# An antibody Fv against bis(5'-nucleosyl)-tetraphosphatase [asymmetrical]

Target sequence: MPTEKSVGAIIYNRGKYLLLHYPQGHWGFPKGHIEKGETHMQTLRREVEEETGLVDLFQVKGFKEVIHYFFRKQGKIVYKEVTYYLFENNETKVTLSDEHDGFDWLPFHEAMARLTFQNAKEVLRKANAFIEESKKV

Starting Fv, heavy chain (HC) and light chain (LC): VH: EVQLVQSGAEVKKPGASVKVSCKASGYTFTDYDMHWVRQAPGQGLEWIGGIIVPKGKPIYRRKFQGRVTMTADTSTSTVYMELSSLRSEDTAVYYCARAKDGTFDYWGQGTLVTVSS VL: DVQVTQSPSSLSASVGDRVTITCRSSQSLTDDDDNNYLSWYLHKPGKAPQLLIYEGSNLYSGVPDRFSGSGSGTDFTLTISSLQPEDFATYYCMQNNVFPRTFGQGTKVEIK

Folding the sequences together gives this model.
Amino acid sequence: MPTEKSVGAIIYNRGKYLLLHYPQGHWGFPKGHIEKGETHMQTLRREVEEETGLVDLFQVKGFKEVIHYFFRKQGKIVYKEVTYYLFENNETKVTLSDEHDGFDWLPFHEAMARLTFQNAKEVLRKANAFIEESKKV
Amino acid sequence: EVQLVQSGAEVKKPGASVKVSCKASGYTFTDYDMHWVRQAPGQGLEWIGGIIVPKGKPIYRRKFQGRVTMTADTSTSTVYMELSSLRSEDTAVYYCARAKDGTFDYWGQGTLVTVSS
Amino acid sequence: DVQVTQSPSSLSASVGDRVTITCRSSQSLTDDDDNNYLSWYLHKPGKAPQLLIYEGSNLYSGVPDRFSGSGSGTDFTLTISSLQPEDFATYYCMQNNVFPRTFGQGTKVEIK
Repeated sequence: MPTEKSVGAIIYNRGKYLLLHYPQGHWGFPKGHIEKGETHMQTLRREVEEETGLVDLFQVKGFKEVIHYFFRKQGKIVYKEVTYYLFENNETKVTLSDEHDGFDWLPFHEAMARLTFQNAKEVLRKANAFIEESKKV
Repeated sequence: EVQLVQSGAEVKKPGASVKVSCKASGYTFTDYDMHWVRQAPGQGLEWIGGIIVPKGKPIYRRKFQGRVTMTADTSTSTVYMELSSLRSEDTAVYYCARAKDGTFDYWGQGTLVTVSS
Repeated sequence: DVQVTQSPSSLSASVGDRVTITCRSSQSLTDDDDNNYLSWYLHKPGKAPQLLIYEGSNLYSGVPDRFSGSGSGTDFTLTISSLQPEDFATYYCMQNNVFPRTFGQGTKVEIK
């Protein structure tokens, strides 16, 4: 069965999450296809830099969320998998590629309202819960 | 209720400019994109351009690039479209349209712009 | 630019007829997540256009359920299951997969 794999980045800075506006008109996280020979981290750092100009990404260890689903493409069932990682970033300056036409840094509740797709909302909910749990002493 | 109220009809001579306003109400203005679409007599709908959330840059259809300027005023929840160097073929009804996730769910009432010598 | 072509350009039908309008795109409007970036609008002279169907097949709130959308990839269909007198209008599809947004040329539906 054909498989498509992508990775996505939830980027957090001082209580706010980075969301991008896509040409189709929706809001989501940076994500991209894994190219042959790339690790997930290589893909993420390449895609995030290309899309946003951000390079100082510090992975929040212990967070990894995989979403998966099936769809039909040219008469075949395809398995799609997107793995999300959580990053902390110290810089807020974003330089968008021509592939995106807007961005915003939003607190959790505003980001939840802004995100277009339910699977992205669920991943954000889990990321925010993970961050809140990590603050406990 | 969502409402988009446009400025009134305009009659212009070739070479002039027109600025059409679109005042939004009934929703959080900065959460949505605003686009402009026109229809010339006997023709279909034609997308002109849009502002992708007020913090984003305008995106224009190439044939209008250099003649159109779209702006937004968040303090009045108003979007403007200015079209310069008017030609007779710019005679049309101009609509503003709110975009929700890329589709146009609410439209203004339309503004007739007539360009005649 | 993505070309979007409607068929037919016009039609005449009686009240109660089933009407089918097709929209063909020069590029696929279906993404890797099976989202369809095509919408349908109704436009009457002297009135603003009205959204009928979004994302290929989703009925917009308040639109009668005699309207339905189907299709994927490059081929999409708007169906009116039982034509009503108020359905006299011109119908447009639009793609929002890429900029610029592009409309089909329109299909004029005339009631006999």

The site on this enzyme combined strands, loops and part of a helix. The HC faced target H21, W27, D101, D104, R114 and T116. The LC covered target loop residues P23, Q24 and F117, and reached a basic and aromatic patch containing K31, Y69, F71 and K80.

Numbering is sequential along each chain and follows no antibody convention. All structures and binding effects described here were computed, and none was measured. Each step was compared with the working design, the best variant up to that point.

## Charged contacts on both chains

Step 1 changed K to N at HC position 55 and D to L at LC position 33. Computed binding went down sharply, and the starting design was kept. HC K55 had formed a salt bridge with target D104, while LC D33 had paired with target K31 and K80 and hydrogen-bonded to Y69. The variant could not be placed reliably on the target. Leucine probably suited the two lysines poorly, although neither mutation was tested alone.

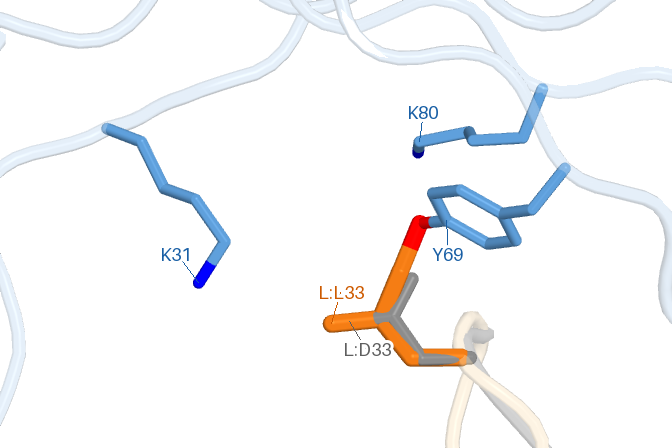
D to L at LC position 33, with the old side chain gray, the new one orange, and target K31, Y69 and K80 blue. Each close-up shows one of several predicted models, with close polar atoms joined by dashes; only those that persist from model to model count as bonds in the text.

Step 2, D to G at LC position 34, came out ahead in the prediction and became the working design. Glycine gave up most of the aspartate's packing against target F71, but LC D32 gained a backbone hydrogen bond with target K80, and LC Y37 reached target H26. Glycine's flexibility may have let the neighboring CDR-L1 residues settle better.

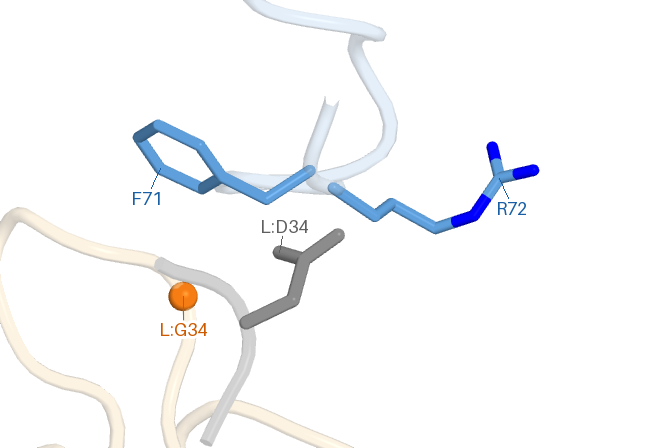
D to G at LC position 34, beside target F71 and R72.

Step 3 combined D to N at HC position 101 with F to R at LC position 99. The pair was predicted to boost binding and was carried forward. LC F99 had rested against target P23, whereas arginine formed a salt bridge with target D101. At HC position 101, the hydrogen bond to target T116 disappeared, but packing extended to F117. The new charge pair was a plausible contributor, though its share could not be separated.

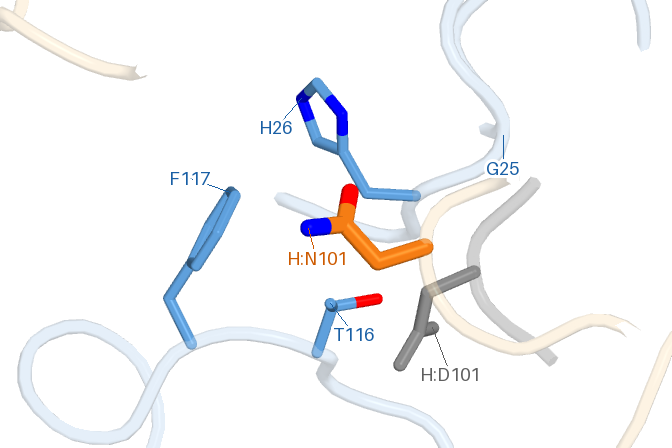
D to N at HC position 101, near target G25, H26, T116 and F117.

## The loops facing target Q24 and F71

Step 4 changed D to P at HC position 31 and G to P at LC position 34. It was predicted to destabilize the complex and was dropped. HC position 31 merely exchanged a glancing contact with target A113 for one with R114. LC P34 packed against target Y69, but LC D32 lost its backbone bond with target K80, and LC D33 its salt bridge with target K31. Proline's rigid ring may have restricted CDR-L1.

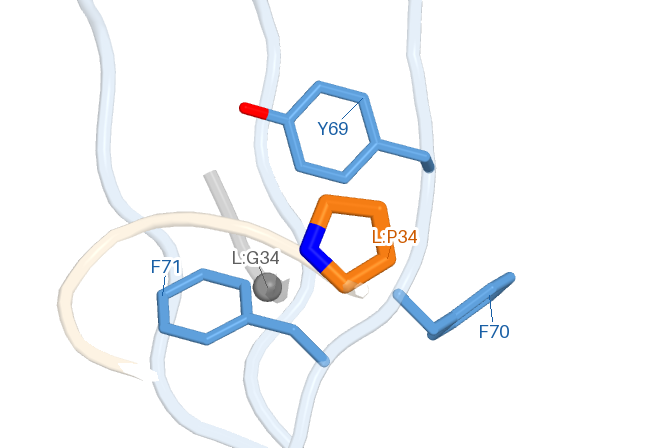
G to P at LC position 34, beside target Y69, F70 and F71.

In step 5, K to D at HC position 100 and Y to H at LC position 37 lowered computed binding, so neither was kept. HC position 100 lacked a stable target contact with either residue. LC Y37 had touched target Q24 and H26, while the smaller histidine reached only Q24. The Fv also shifted, and HC K57 lost its contacts with target D101. Either the charge reversal or the smaller ring could have been responsible.

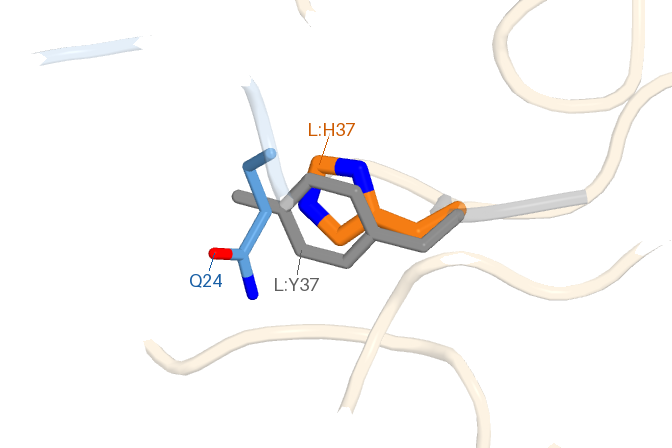
Y to H at LC position 37 near target Q24, with the old binder superimposed on the new pose.

Step 6 made three mutations: K to L at HC position 55, G to E at HC position 102 and R to L at LC position 99. The variant fell far behind in the prediction and was discarded. With no dependable model of the complex, only the old contacts offered clues. The leucines removed the charges that had paired with target D104 and D101, and glutamate may have crowded the spot where glycine had skimmed target Q24 and G25.

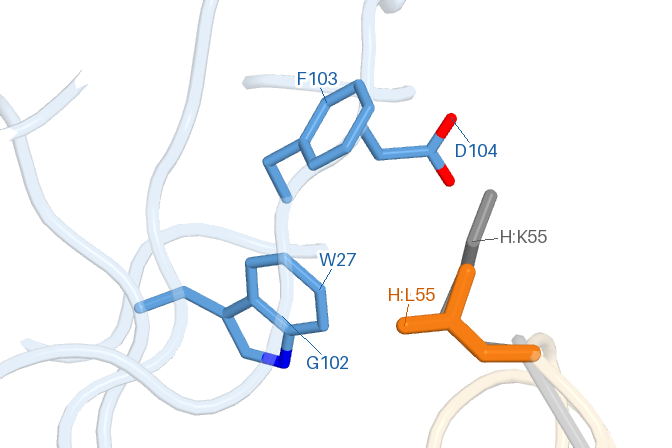
K to L at HC position 55 near target W27, G102, F103 and D104, with the variant superimposed on the earlier pose.

Step 7, T to H at LC position 30, left computed binding essentially unchanged, and threonine stayed. It had grazed target R72, whereas histidine lay against target F71 and K73. The added packing brought no evident benefit.

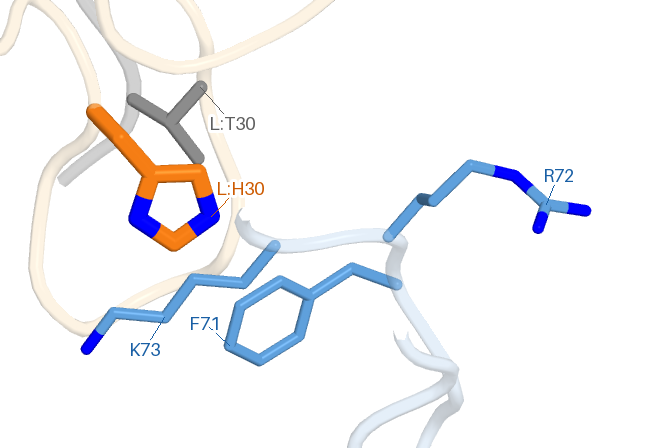
T to H at LC position 30, beside target F71, R72 and K73.

Step 8 paired D to G at HC position 33 with N to T at HC position 101. Predicted to diminish binding, it was set aside. Glycine removed the hydrogen bond to target H21, and threonine kept asparagine's packing against target T116 but not F117. HC P54 and K57 also lost contacts with target R114 and D101, respectively, suggesting a wider loosening of the HC.

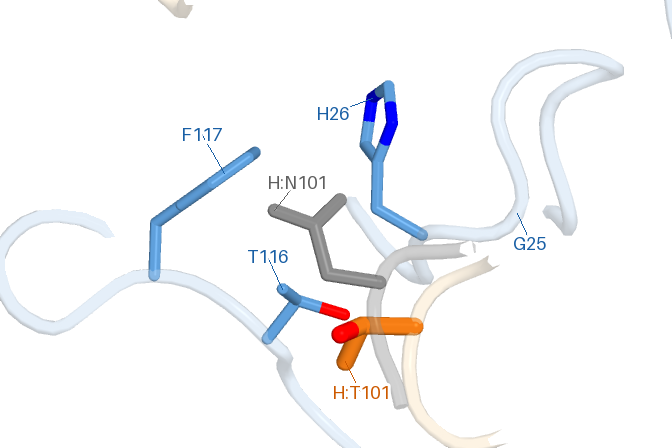
N to T at HC position 101, near target G25, H26, T116 and F117.

Step 9 changed G to A at HC position 102 and G to Y at LC position 34. Computed binding went down, and both glycines stayed. Alanine, like glycine, only brushed target Q24. Tyrosine hydrogen-bonded to target E4 and packed against E4, F71 and K80, while HC N101 lost touch with target F117. The contacts did not readily explain the decline, though one or both loops may have benefited from glycine's backbone freedom.

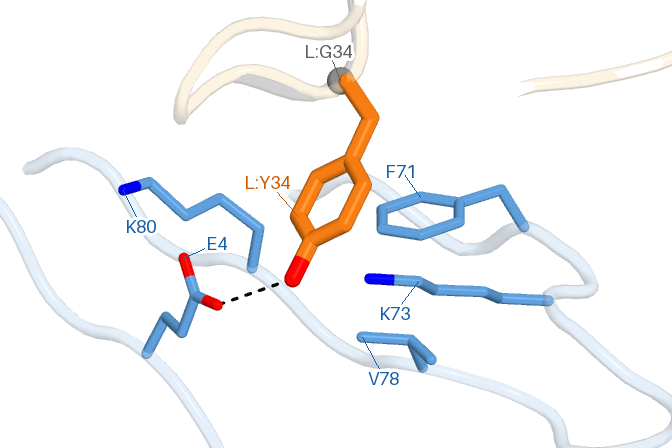
G to Y at LC position 34, among target E4, F71, K73, V78 and K80.

## The surface from target H21 to W27

Step 10 introduced I to V at HC position 52 and Y to W at LC position 37. Together they were predicted to stabilize the complex, and both entered the working design. Valine kept contact with target H21 and W27 but not D101. Tryptophan retained target Q24 and H26 and added F117, so its larger ring may have filled this surface better. Elsewhere, HC N101 traded packing against target F117 for a hydrogen bond to T116, and LC R101 lost its bond to the backbone of target P23.

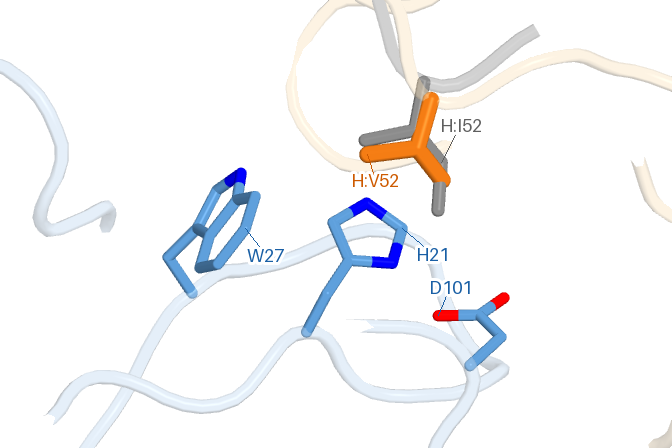
I to V at HC position 52, beside target H21, W27 and D101.

Step 11, K to L at HC position 55 alone, came out level in the prediction and was not adopted. Leucine replaced the salt bridge to target D104 with broader packing across target W27, G102 and D104, apparently an even trade. This suggested that the large drop in step 6 had involved its other mutations, although the working design had since changed.

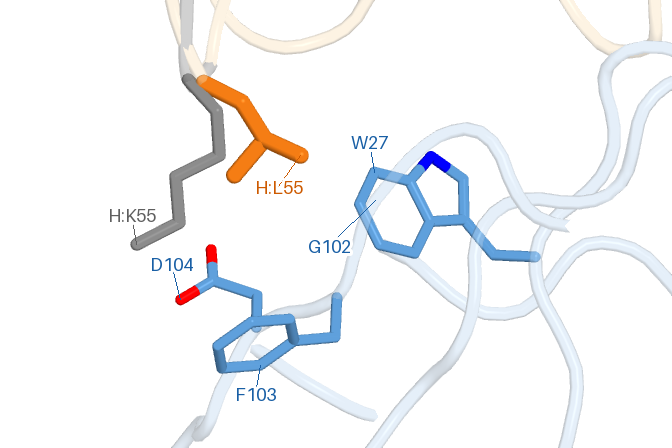
K to L at HC position 55, beside target W27, G102, F103 and D104.

Step 12 changed D to T at HC position 33 and R to H at LC position 101. It came out behind in the prediction and was rejected. HC D33 had hydrogen-bonded to target H21, and LC R101 to the backbone of target Q24. Their replacements made only faint contact with target H21 and P23, probably lacking the reach or geometry for those bonds.

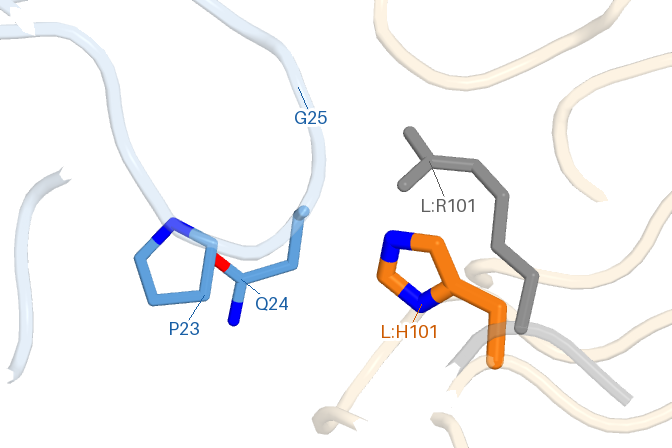
R to H at LC position 101, near target P23, Q24 and G25.

In step 13, V to I at HC position 52 made no clear difference to computed binding, so valine remained. Isoleucine regained target D101 alongside H21 and W27, but either branched side chain seemed adequate. By inference, tryptophan had supplied the gain in step 10.

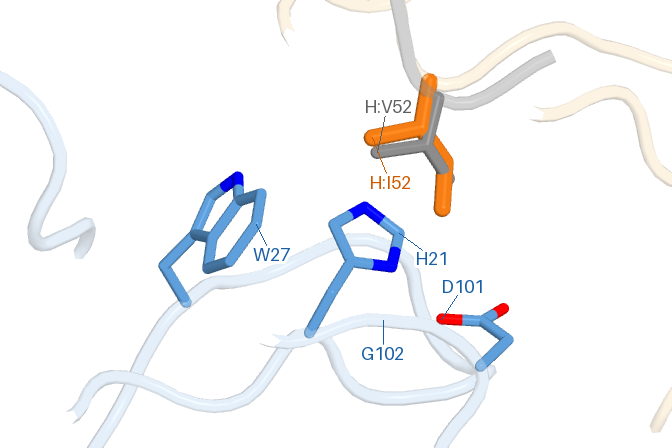
V to I at HC position 52, near target H21, W27, D101 and G102.

Step 14 combined three HC mutations: V to I at position 52, K to L at position 55 and N to D at position 101. Computed binding went up, and this became the working design. Isoleucine lay against target H21 and D101, while leucine covered target W27, G102 and D104. Aspartate lost asparagine's hydrogen bond to target T116 and made only light contacts. New packing appeared between HC D31 and target A113, HC D33 and target H21, and LC E55 and target F117. The first two mutations had each been neutral alone, so the gain could have come from the aspartate or from the combination.

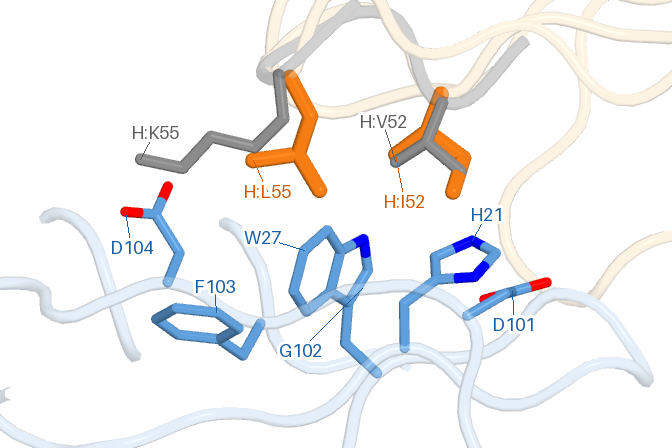
K to L at HC position 55 and V to I at HC position 52, with target H21, W27, D101 and D104.

Step 15 changed T to Y at HC position 30, P to Q at HC position 54 and T to D at LC position 30. The set was predicted to diminish binding and was not retained. HC position 30 still only grazed target R114, and LC position 30 lost its faint contact with target R72. Glutamine kept proline's packing against target R114 and added hydrogen bonds to W27 and R114. However, HC D31 and D33 lost packing, and LC D33 lost its salt bridge with target K80, which may have outweighed the new bonds.

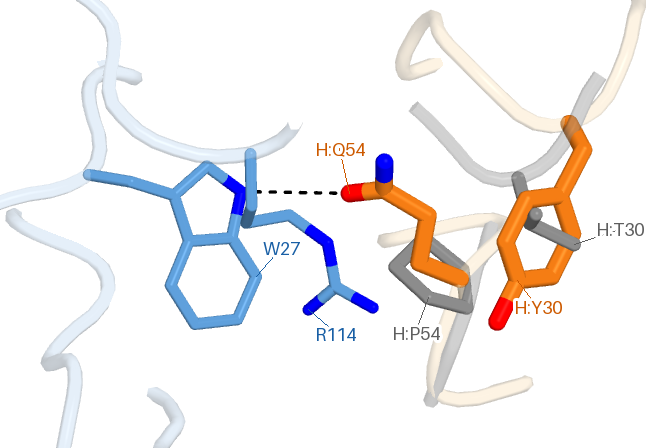
P to Q at HC position 54 and T to Y at HC position 30, near target W27 and R114.

## The whole interface

The best design overall came from step 14: VH: EVQLVQSGAEVKKPGASVKVSCKASGYTFTDYDMHWVRQAPGQGLEWIGGIIVPLGKPIYRRKFQGRVTMTADTSTSTVYMELSSLRSEDTAVYYCARAKDGTFDYWGQGTLVTVSS VL: DVQVTQSPSSLSASVGDRVTITCRSSQSLTDDDGNNWLSWYLHKPGKAPQLLIYEGSNLYSGVPDRFSGSGSGTDFTLTISSLQPEDFATYYCMQNNVRPRTFGQGTKVEIK

It came out far ahead of the start in the prediction, with a confidently modelled interface. Its net mutations were K to L at HC position 55 and, in the LC, D to G at position 34, Y to W at position 37 and F to R at position 99.

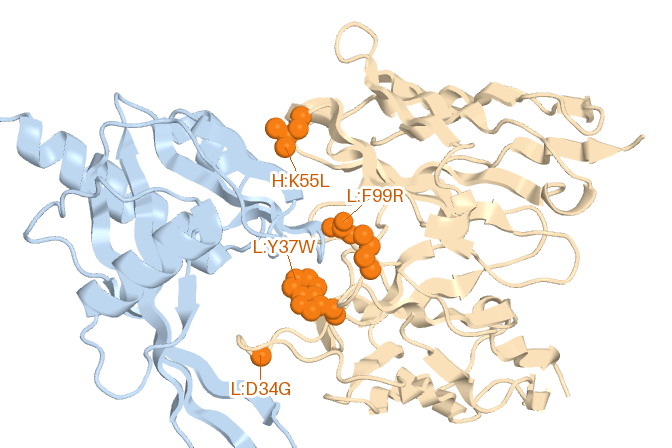
The final complex, with the target pale blue, the binder pale orange and side chains that differ from the start as orange spheres.

The predictions favored complementary charges at two places: acidic LC D33 against target K31 and K80, and basic LC R99 against target D101. They also favored a large aromatic at LC position 37, spanning target Q24, H26 and F117. Aliphatic residues at HC positions 52 and 55 suited the surface around target H21 and W27, although lysine also served at 55. Hydrogen bonds completed the interface, from HC D33 to target H21, from HC K100 to the target backbone at A113 and R114, and from LC N96, N97 and R101 to target Q24.

The predictions argued against replacing the glycines at LC position 34 and HC position 102, or giving up HC D33, LC D33, LC R99 or LC R101, though these warnings rested largely on combined mutations. Extra contacts were no guarantee of better computed binding, especially when established ones were lost in exchange.